The starting design is a 120-residue nanobody (VHH) modelled against an AsnC family transcriptional regulator.

Target sequence: MSKLDRYDLSILAELQRDARISNQELAERIGLSPSPCSRRVKQLEDDGYISRQVALLDRKMLGLSLTAYVLIGMDRHTPERFENFEAAIRTLPQVLECSLVTGMDADYQLKVVVPDMDHYQKLLLGHLTRIEGVTSVRSSFVLNQVLNSTELPLTHLRS

Starting nanobody: EVQLVESGGGLVQAGGSLRLSCAASGFTSRSEDMYWYRQAPGKEREWVAAIMRDGLTFYADSVKGRFTISRDNSKNTVYLQMNSLKPEDTAVYYCNVLLTLRSRKLTDYWGQGTQVTVSS

Here is the predicted structure of the unmutated complex.
Amino acid sequence: MSKLDRYDLSILAELQRDARISNQELAERIGLSPSPCSRRVKQLEDDGYISRQVALLDRKMLGLSLTAYVLIGMDRHTPERFENFEAAIRTLPQVLECSLVTGMDADYQLKVVVPDMDHYQKLLLGHLTRIEGVTSVRSSFVLNQVLNSTELPLTHLRS
Amino acid sequence: EVQLVESGGGLVQAGGSLRLSCAASGFTSRSEDMYWYRQAPGKEREWVAAIMRDGLTFYADSVKGRFTISRDNSKNTVYLQMNSLKPEDTAVYYCNVLLTLRSRKLTDYWGQGTQVTVSS
Repeated sequence: MSKLDRYDLSILAELQRDARISNQELAERIGLSPSPCSRRVKQLEDDGYISRQVALLDRKMLGLSLTAYVLIGMDRHTPERFENFEAAIRTLPQVLECSLVTGMDADYQLKVVVPDMDHYQKLLLGHLTRIEGVTSVRSSFVLNQVLNSTELPLTHLRS
Repeated sequence: EVQLVESGGGLVQAGGSLRLSCAASGFTSRSEDMYWYRQAPGKEREWVAAIMRDGLTFYADSVKGRFTISRDNSKNTVYLQMNSLKPEDTAVYYCNVLLTLRSRKLTDYWGQGTQVTVSS
């Protein structure tokens, strides 16, 4: 934690916003020459601070207009039930997040993205409700996505 | 015992209107998300409309602006008001709910359906 200096934090901040930035542009923005900048980026990757780089797609342009948060209740709270459920969920590309949660009338919370309610109903009736051990499914639909950021805060790392 | 009984179907000329009813028993329909589906001969059952427990409504693109789903909690009944009917709306209409009862088994319940036939 305390091994990251202000240059490292600036590199992480820039790469979170634009991973296609050239090393020369990155170096200029953070106040380094290109060679030390490149070495720092490689070290951040090697140390695991930069896990992977991917493109973020626009859901609406791709016709994925319905987002649902789905609460799943299980009949039993055993490792076997959870392992089977989680394996089944990994086969469903519409499910973007699956979390085992506390303090709710449910065991899992899913984030699901589909084109519309018809596609959601097919996922619900054809797949989610058929997973062994599922006893309840409660759906909440996103009416307005106010914020959806991938940028992690780094302020706790600054001295 | 959970039951869903659809009614209100019939023969109507294109441009006409019908109101379908889904009388629910064995559960409180206000507490659940309720759905209308339809199935034309030789076709897969397709979703038509939904009314969520919080009162939000959703419609298939093919029926938006023509159909209205509503609920009367005093009668434990869900309605589908169908206006400006077209021959392609001809189908058996089903209502549907997904429930977990004392058995703790999540089950989809369907009515027997009501026939809607729209003549040109």

Residues are numbered sequentially along each chain, not by an antibody scheme. All structures and binding effects here are calculated, and only experiments could confirm them.

The nanobody lies across a helical stretch of the target and the strand residues beside it. Its Tyr35 and Tyr37 hydrogen-bond to target Gln121, while Trp47 covers target Met117, Asp118 and Gln121. In CDR2, Met52, Leu56 and Phe58 share a greasy patch formed by target Met117, Phe141 and Leu143. CDR3 reaches from target Leu124 and Thr129 to the strand at Thr135 through Val137, and binder Glu32 and Arg53 both sit near target Arg138.

Each variant is compared with the parent sequence, meaning the best design up to that point.

## Asp54 to Gly

Asp54, in CDR2, has no lasting contact with the target. With Gly here, the nanobody is predicted to bind far less tightly than the parent sequence, and it has no reliable placement on the target. Contacts don't explain this, though glycine may loosen a loop that carries several interface residues.

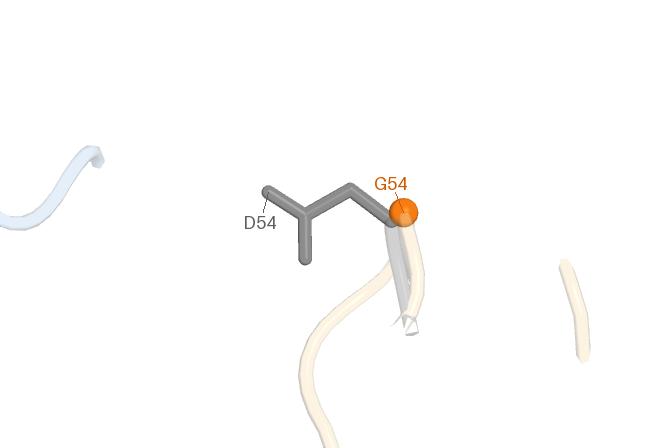
Binder Asp54 to Gly, with no target residue near enough to draw; close-ups show the old side chain in gray, the new in orange and target residues in blue. Here and below, any dashes link polar atoms that lie close in one sampled model; the text goes by what most predictions agree on, which may be fewer bonds.

## Glu32 to Leu

Glu32, in CDR1, forms a salt bridge with target Arg138. The predicted effect of Leu is a large drop in binding, with no trustworthy docked position. Losing the charge pair is one possible cause, but this variant cannot separate that from a poor fit of leucine itself.

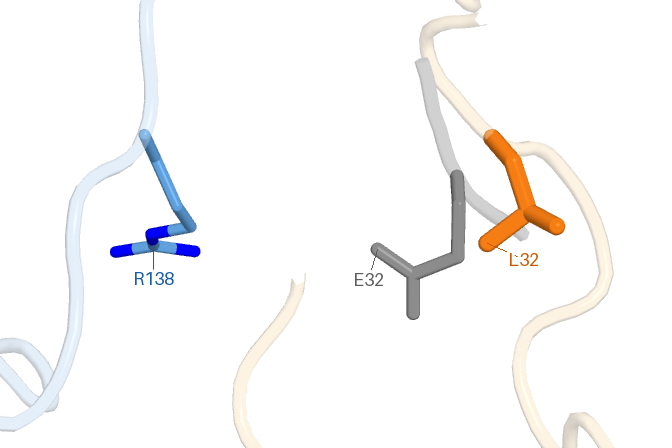
Binder Glu32 to Leu, beside target Arg138.

## Glu32 to Tyr

The same salt-bridging Glu32 now becomes Tyr. Against the parent sequence, modelled binding is about equal. Tyr32 finds no regular partner, while binder Trp47 gains a backbone hydrogen bond to target Asp118. The salt bridge therefore looks dispensable, and leucine's trouble probably goes beyond the missing charge. Glu32 stays.

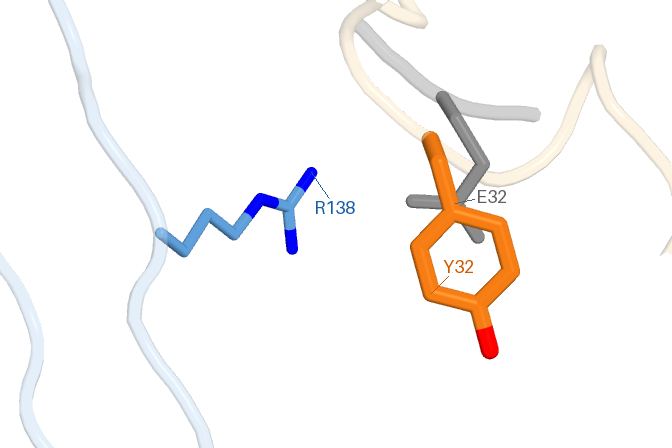
Binder Glu32 to Tyr, beside target Arg138.

## Arg104 to Lys

Arg104, in CDR3, grazes target Met74, Asp75 and Thr135. The Lys variant is expected to be about as good a binder as the parent sequence. Lys104 only brushes target Thr135, and trading one long cation for another at the rim seems to matter little. Arg104 is retained.

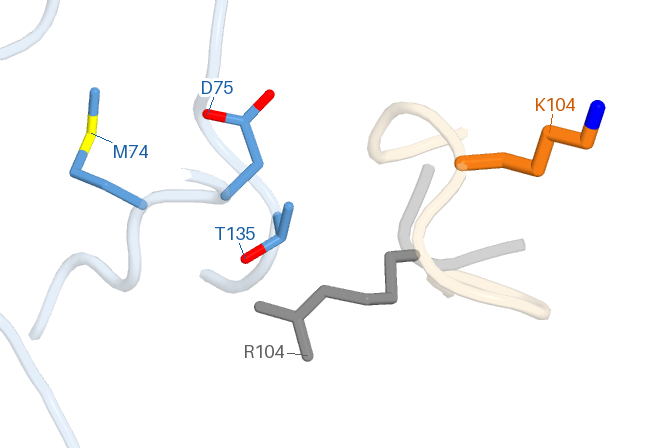
Binder Arg104 to Lys, with target Met74, Asp75 and Thr135.

## Phe58 to Thr

Phe58 rests against target Met117 and Phe141. Swapping it for Thr sharply weakens predicted affinity, and the complex no longer settles into a credible arrangement. A small polar side chain probably cannot cover this hydrophobic patch as the ring does.

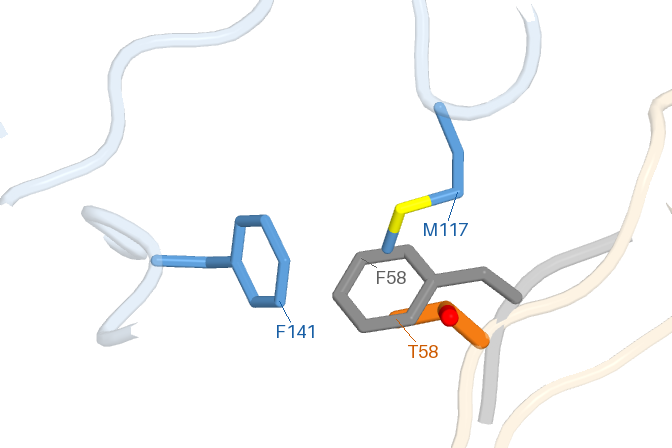
Binder Phe58 to Thr, with target Met117 and Phe141.

## Ser29 to Val, Ser31 to Thr and Asn96 to Met

None of these residues, two in CDR1 and one in CDR3, keeps up a contact with the target. Together the swaps help predicted binding, and this variant becomes the parent sequence.

Val29 and Thr31 remain off the interface, but Met96 reaches target Leu125. Binder Tyr37 also meets that leucine, and Met52 picks up target Met117. More nonpolar cover for the helix is a plausible explanation, although no single swap can take the credit.

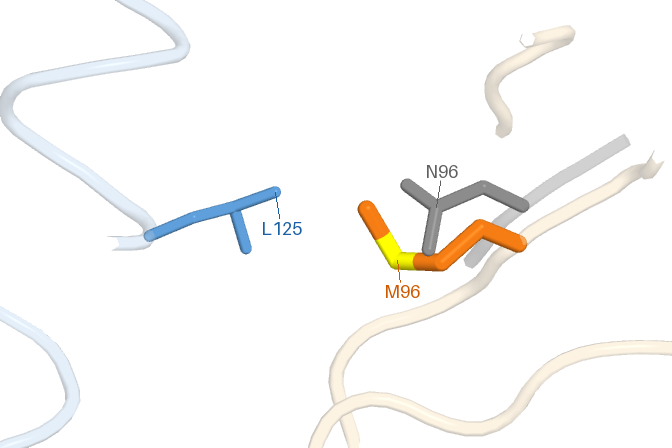
Binder Asn96 to Met, with target Leu125.

## Leu98 to Phe

Leu98, in CDR3, lies against target Leu124, Leu125 and Thr129. With Phe, the nanobody should bind about as well as the parent sequence in the model. The ring touches the same residues, while binder Asp108 replaces Met96 against target Leu125. The extra bulk seems to reshuffle the packing without adding to it, so Leu98 remains.

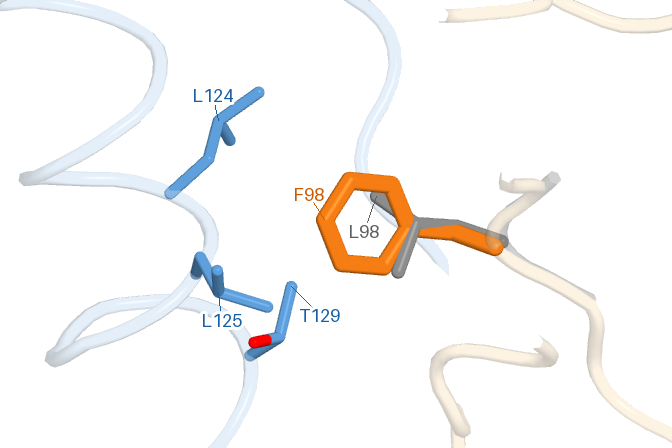
Binder Leu98 to Phe, with target Leu124, Leu125 and Thr129.

## Leu106 to Asn

Leu106, in CDR3, nestles against target Thr129 and the run from Val134 to Val137. With Asn, computed binding is reduced relative to the parent sequence. Asn106 merely skims target Arg130, and binder Met52 and Leu98 lose their contacts with target Met117 and Thr129, respectively. A polar amide is likely a poor filler for this spot between helix and strand.

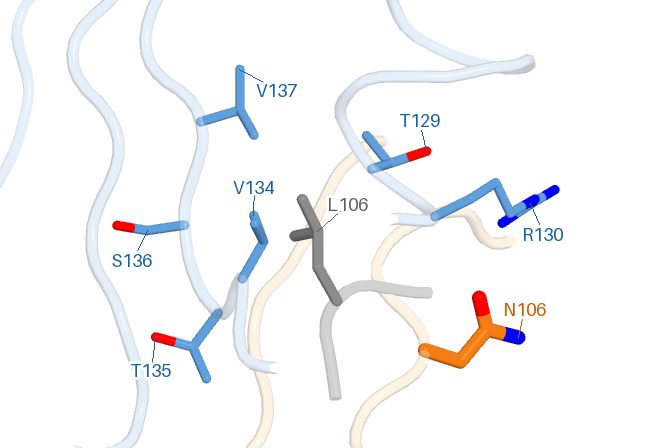
Binder Leu106 to Asn, with target Thr129, Arg130 and Val134 through Val137.

## Arg53 to Glu

Arg53, in CDR2, places its positive charge near that of target Arg138. Compared with the parent sequence, the Glu variant is predicted to be weaker. Glu53 forms no salt bridge or other persistent contact, so an opposite charge nearby is no guarantee of pairing. Why arginine does better is unclear from the contacts.

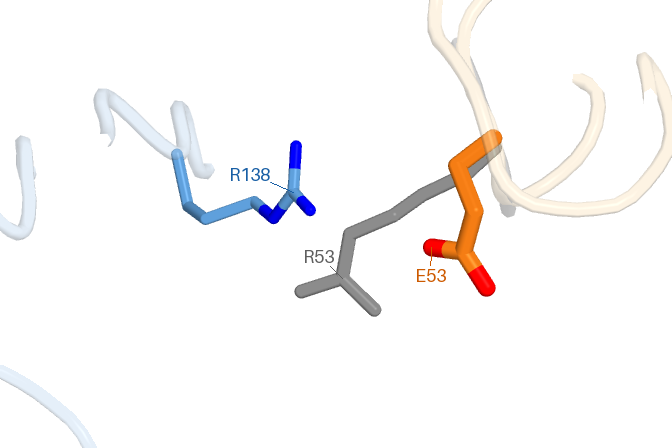
Binder Arg53 to Glu, beside target Arg138.

## Asp54 to Asn, Met96 to Asn and Leu101 to Pro

Met96 touches target Leu125, while Asp54 and Leu101 have no consistent target partners. The combined variant is a far weaker predicted binder than the parent sequence, with no dependable binding geometry. Removing the methionine, altering CDR2 or constraining CDR3 with proline could each contribute, and their effects cannot be separated.

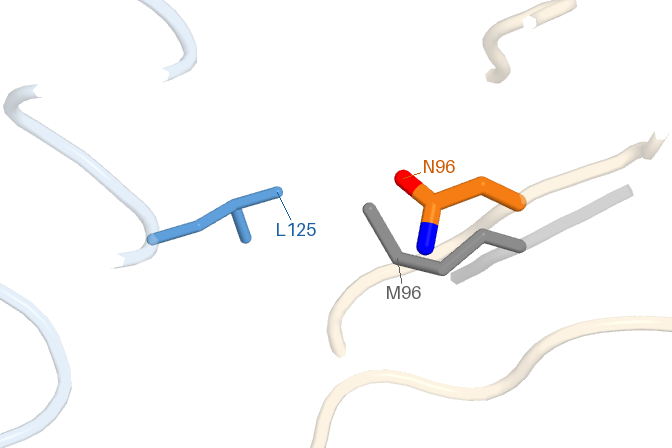
Binder Met96 to Asn, with target Leu125.

## Tyr35 to Ser

Tyr35, in CDR1, leans on target Gln121. Swapping it for Ser improves computed affinity, and the variant becomes the parent sequence. Ser35 only just reaches the glutamine, and binder Arg53 no longer holds its charge close to target Arg138. Relief of that repulsion may help, or tyrosine may simply have been an imperfect fit.

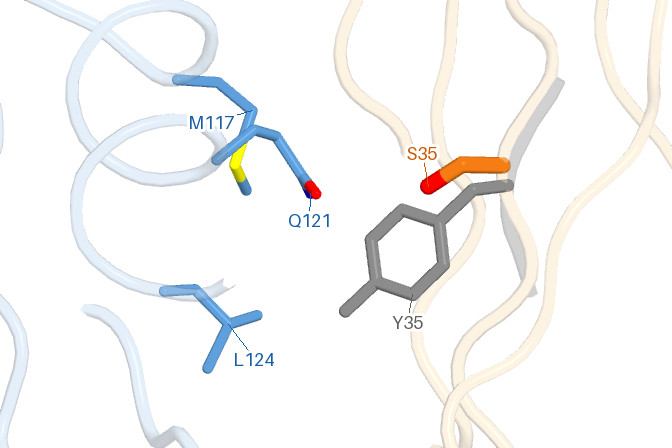
Binder Tyr35 to Ser, with target Met117, Gln121 and Leu124.

## Phe58 to Ile

Phe58, still against target Met117 and Phe141, now becomes Ile. In the model, this hurts binding badly. Ile58 reaches both residues, but the binder shifts: Trp47 leaves target Asp118, Arg53 again nears target Arg138, and Asp61 moves away from the like charge of target Asp116. Taken with the Thr variant, this suggests the patch favors a flat aromatic ring over a shorter, branched side chain, even a hydrophobic one.

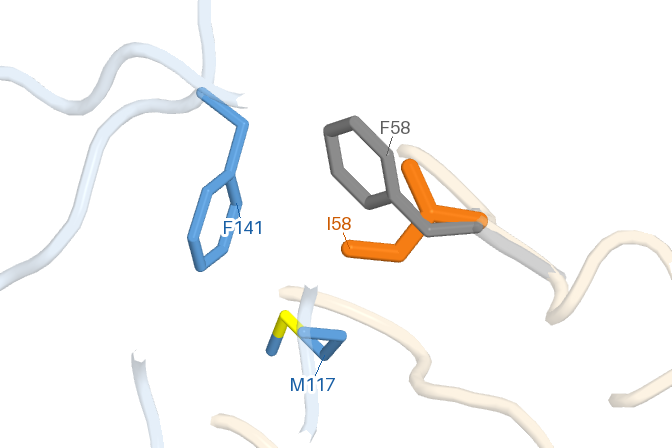
Binder Phe58 to Ile, with target Met117 and Phe141 and the old binder overlaid on the new pose.

## Leu101 to Thr

Leu101 sits in CDR3 without a stable target contact. The nanobody with Thr is expected to bind more tightly than the parent sequence, and the swap is carried forward. Thr101 also stays off the target, but binder Arg104 gains a hydrogen bond to the backbone of target Asp75. The benefit may be indirect, through the shape of the loop.

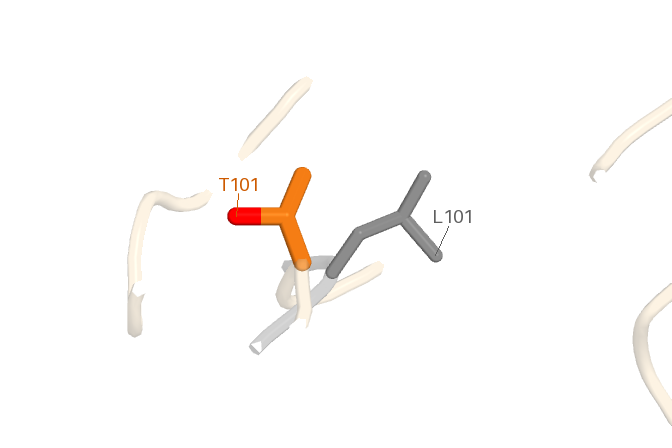
Binder Leu101 to Thr, with no target residue near enough to draw.

## Ser35 to Trp

Ser35 makes only glancing contact with target Gln121. With Trp, predicted binding improves, giving a new parent sequence. The indole spreads over target Met117, Gln121 and Leu124, while binder Tyr37 presses against Gln121 and binder Arg53 against target Arg138. Since Ser outdid Tyr, size alone is not the rule here. Tryptophan probably pays for its bulk by reaching nonpolar residues that tyrosine missed.

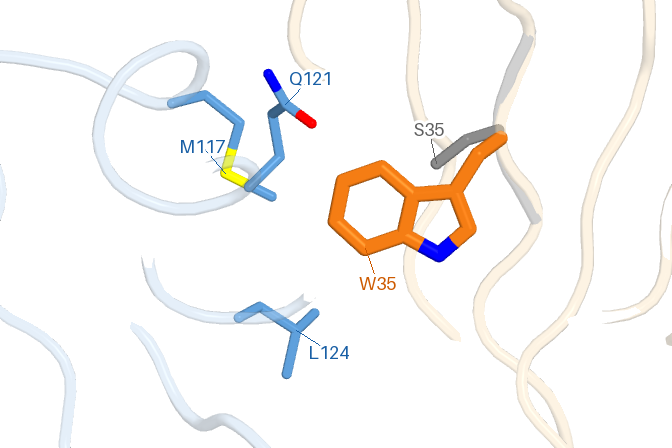
Binder Ser35 to Trp, with target Met117, Gln121 and Leu124.

## Leu106 to Ile

Leu106 still contacts target Thr129 and Val134 through Val137. The Ile variant and the parent sequence come out roughly level in predicted binding. Ile106 keeps all those partners except Thr135. Alongside the Asn variant, this suggests that hydrophobic bulk matters more here than exact branching. Leu106 stays.

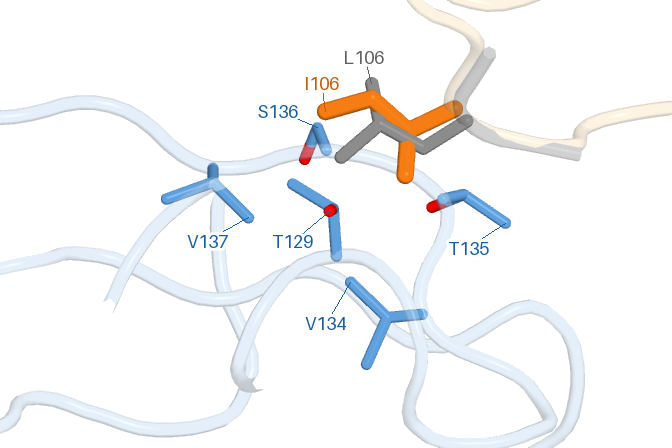
Binder Leu106 to Ile, with target Thr129 and Val134 through Val137.

## Met52 to Lys

Met52, in CDR2, sits against target Met117 and Phe141. The Lys variant is a much weaker binder than the parent sequence by prediction. Lys52 keeps target Phe141 and hydrogen-bonds to the backbone of target Ser139, but it loses Met117, and binder Leu56 slips off Phe141. The new bond apparently cannot repay lost packing and a charge placed in a greasy patch.

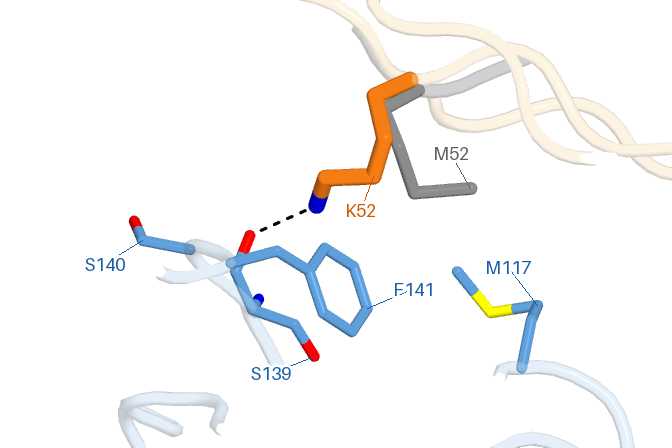
Binder Met52 to Lys, with target Met117, Ser139, Ser140 and Phe141.

## What the target favors

The best design carries Ser29 to Val, Ser31 to Thr, Tyr35 to Trp (by way of Ser), Asn96 to Met and Leu101 to Thr. It is predicted to bind far better than the starting nanobody, and its interface is modelled with confidence.

Final nanobody: EVQLVESGGGLVQAGGSLRLSCAASGFTVRTEDMWWYRQAPGKEREWVAAIMRDGLTFYADSVKGRFTISRDNSKNTVYLQMNSLKPEDTAVYYCMVLLTTRSRKLTDYWGQGTQVTVSS

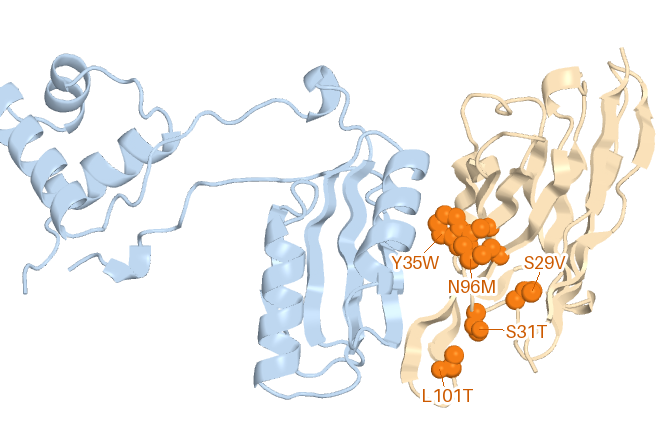
The final complex, with the target pale blue, the binder pale orange and side chains that differ from the start as orange spheres.

The predictions favor broad nonpolar coverage. Target Met117 and Phe141 are best served by an aromatic ring at binder position 58 and an uncharged, hydrophobic Met52. Along the target's helical face, from Met117 to Leu125, the preferred design places Trp35, Tyr37, Trp47, Met96 and Leu or Phe at 98, with Tyr37 hydrogen-bonding to target Gln121. Binder position 106 wants Leu or Ile between target Thr129 and Val137. At the edge, binder Thr100 and Arg104 bond to the backbone of target Thr135 and Asp75, with Thr favored over Leu at nearby 101.

Charge matching is a weaker guide, since the best design lacks the Glu32 salt bridge and tolerates like charges near target Arg138 and Asp116. The predictions argue against Leu at binder position 32, Glu at 53 and Gly at 54, and against giving up the hydrophobic side chains at 52 and 106 or the ring at 58.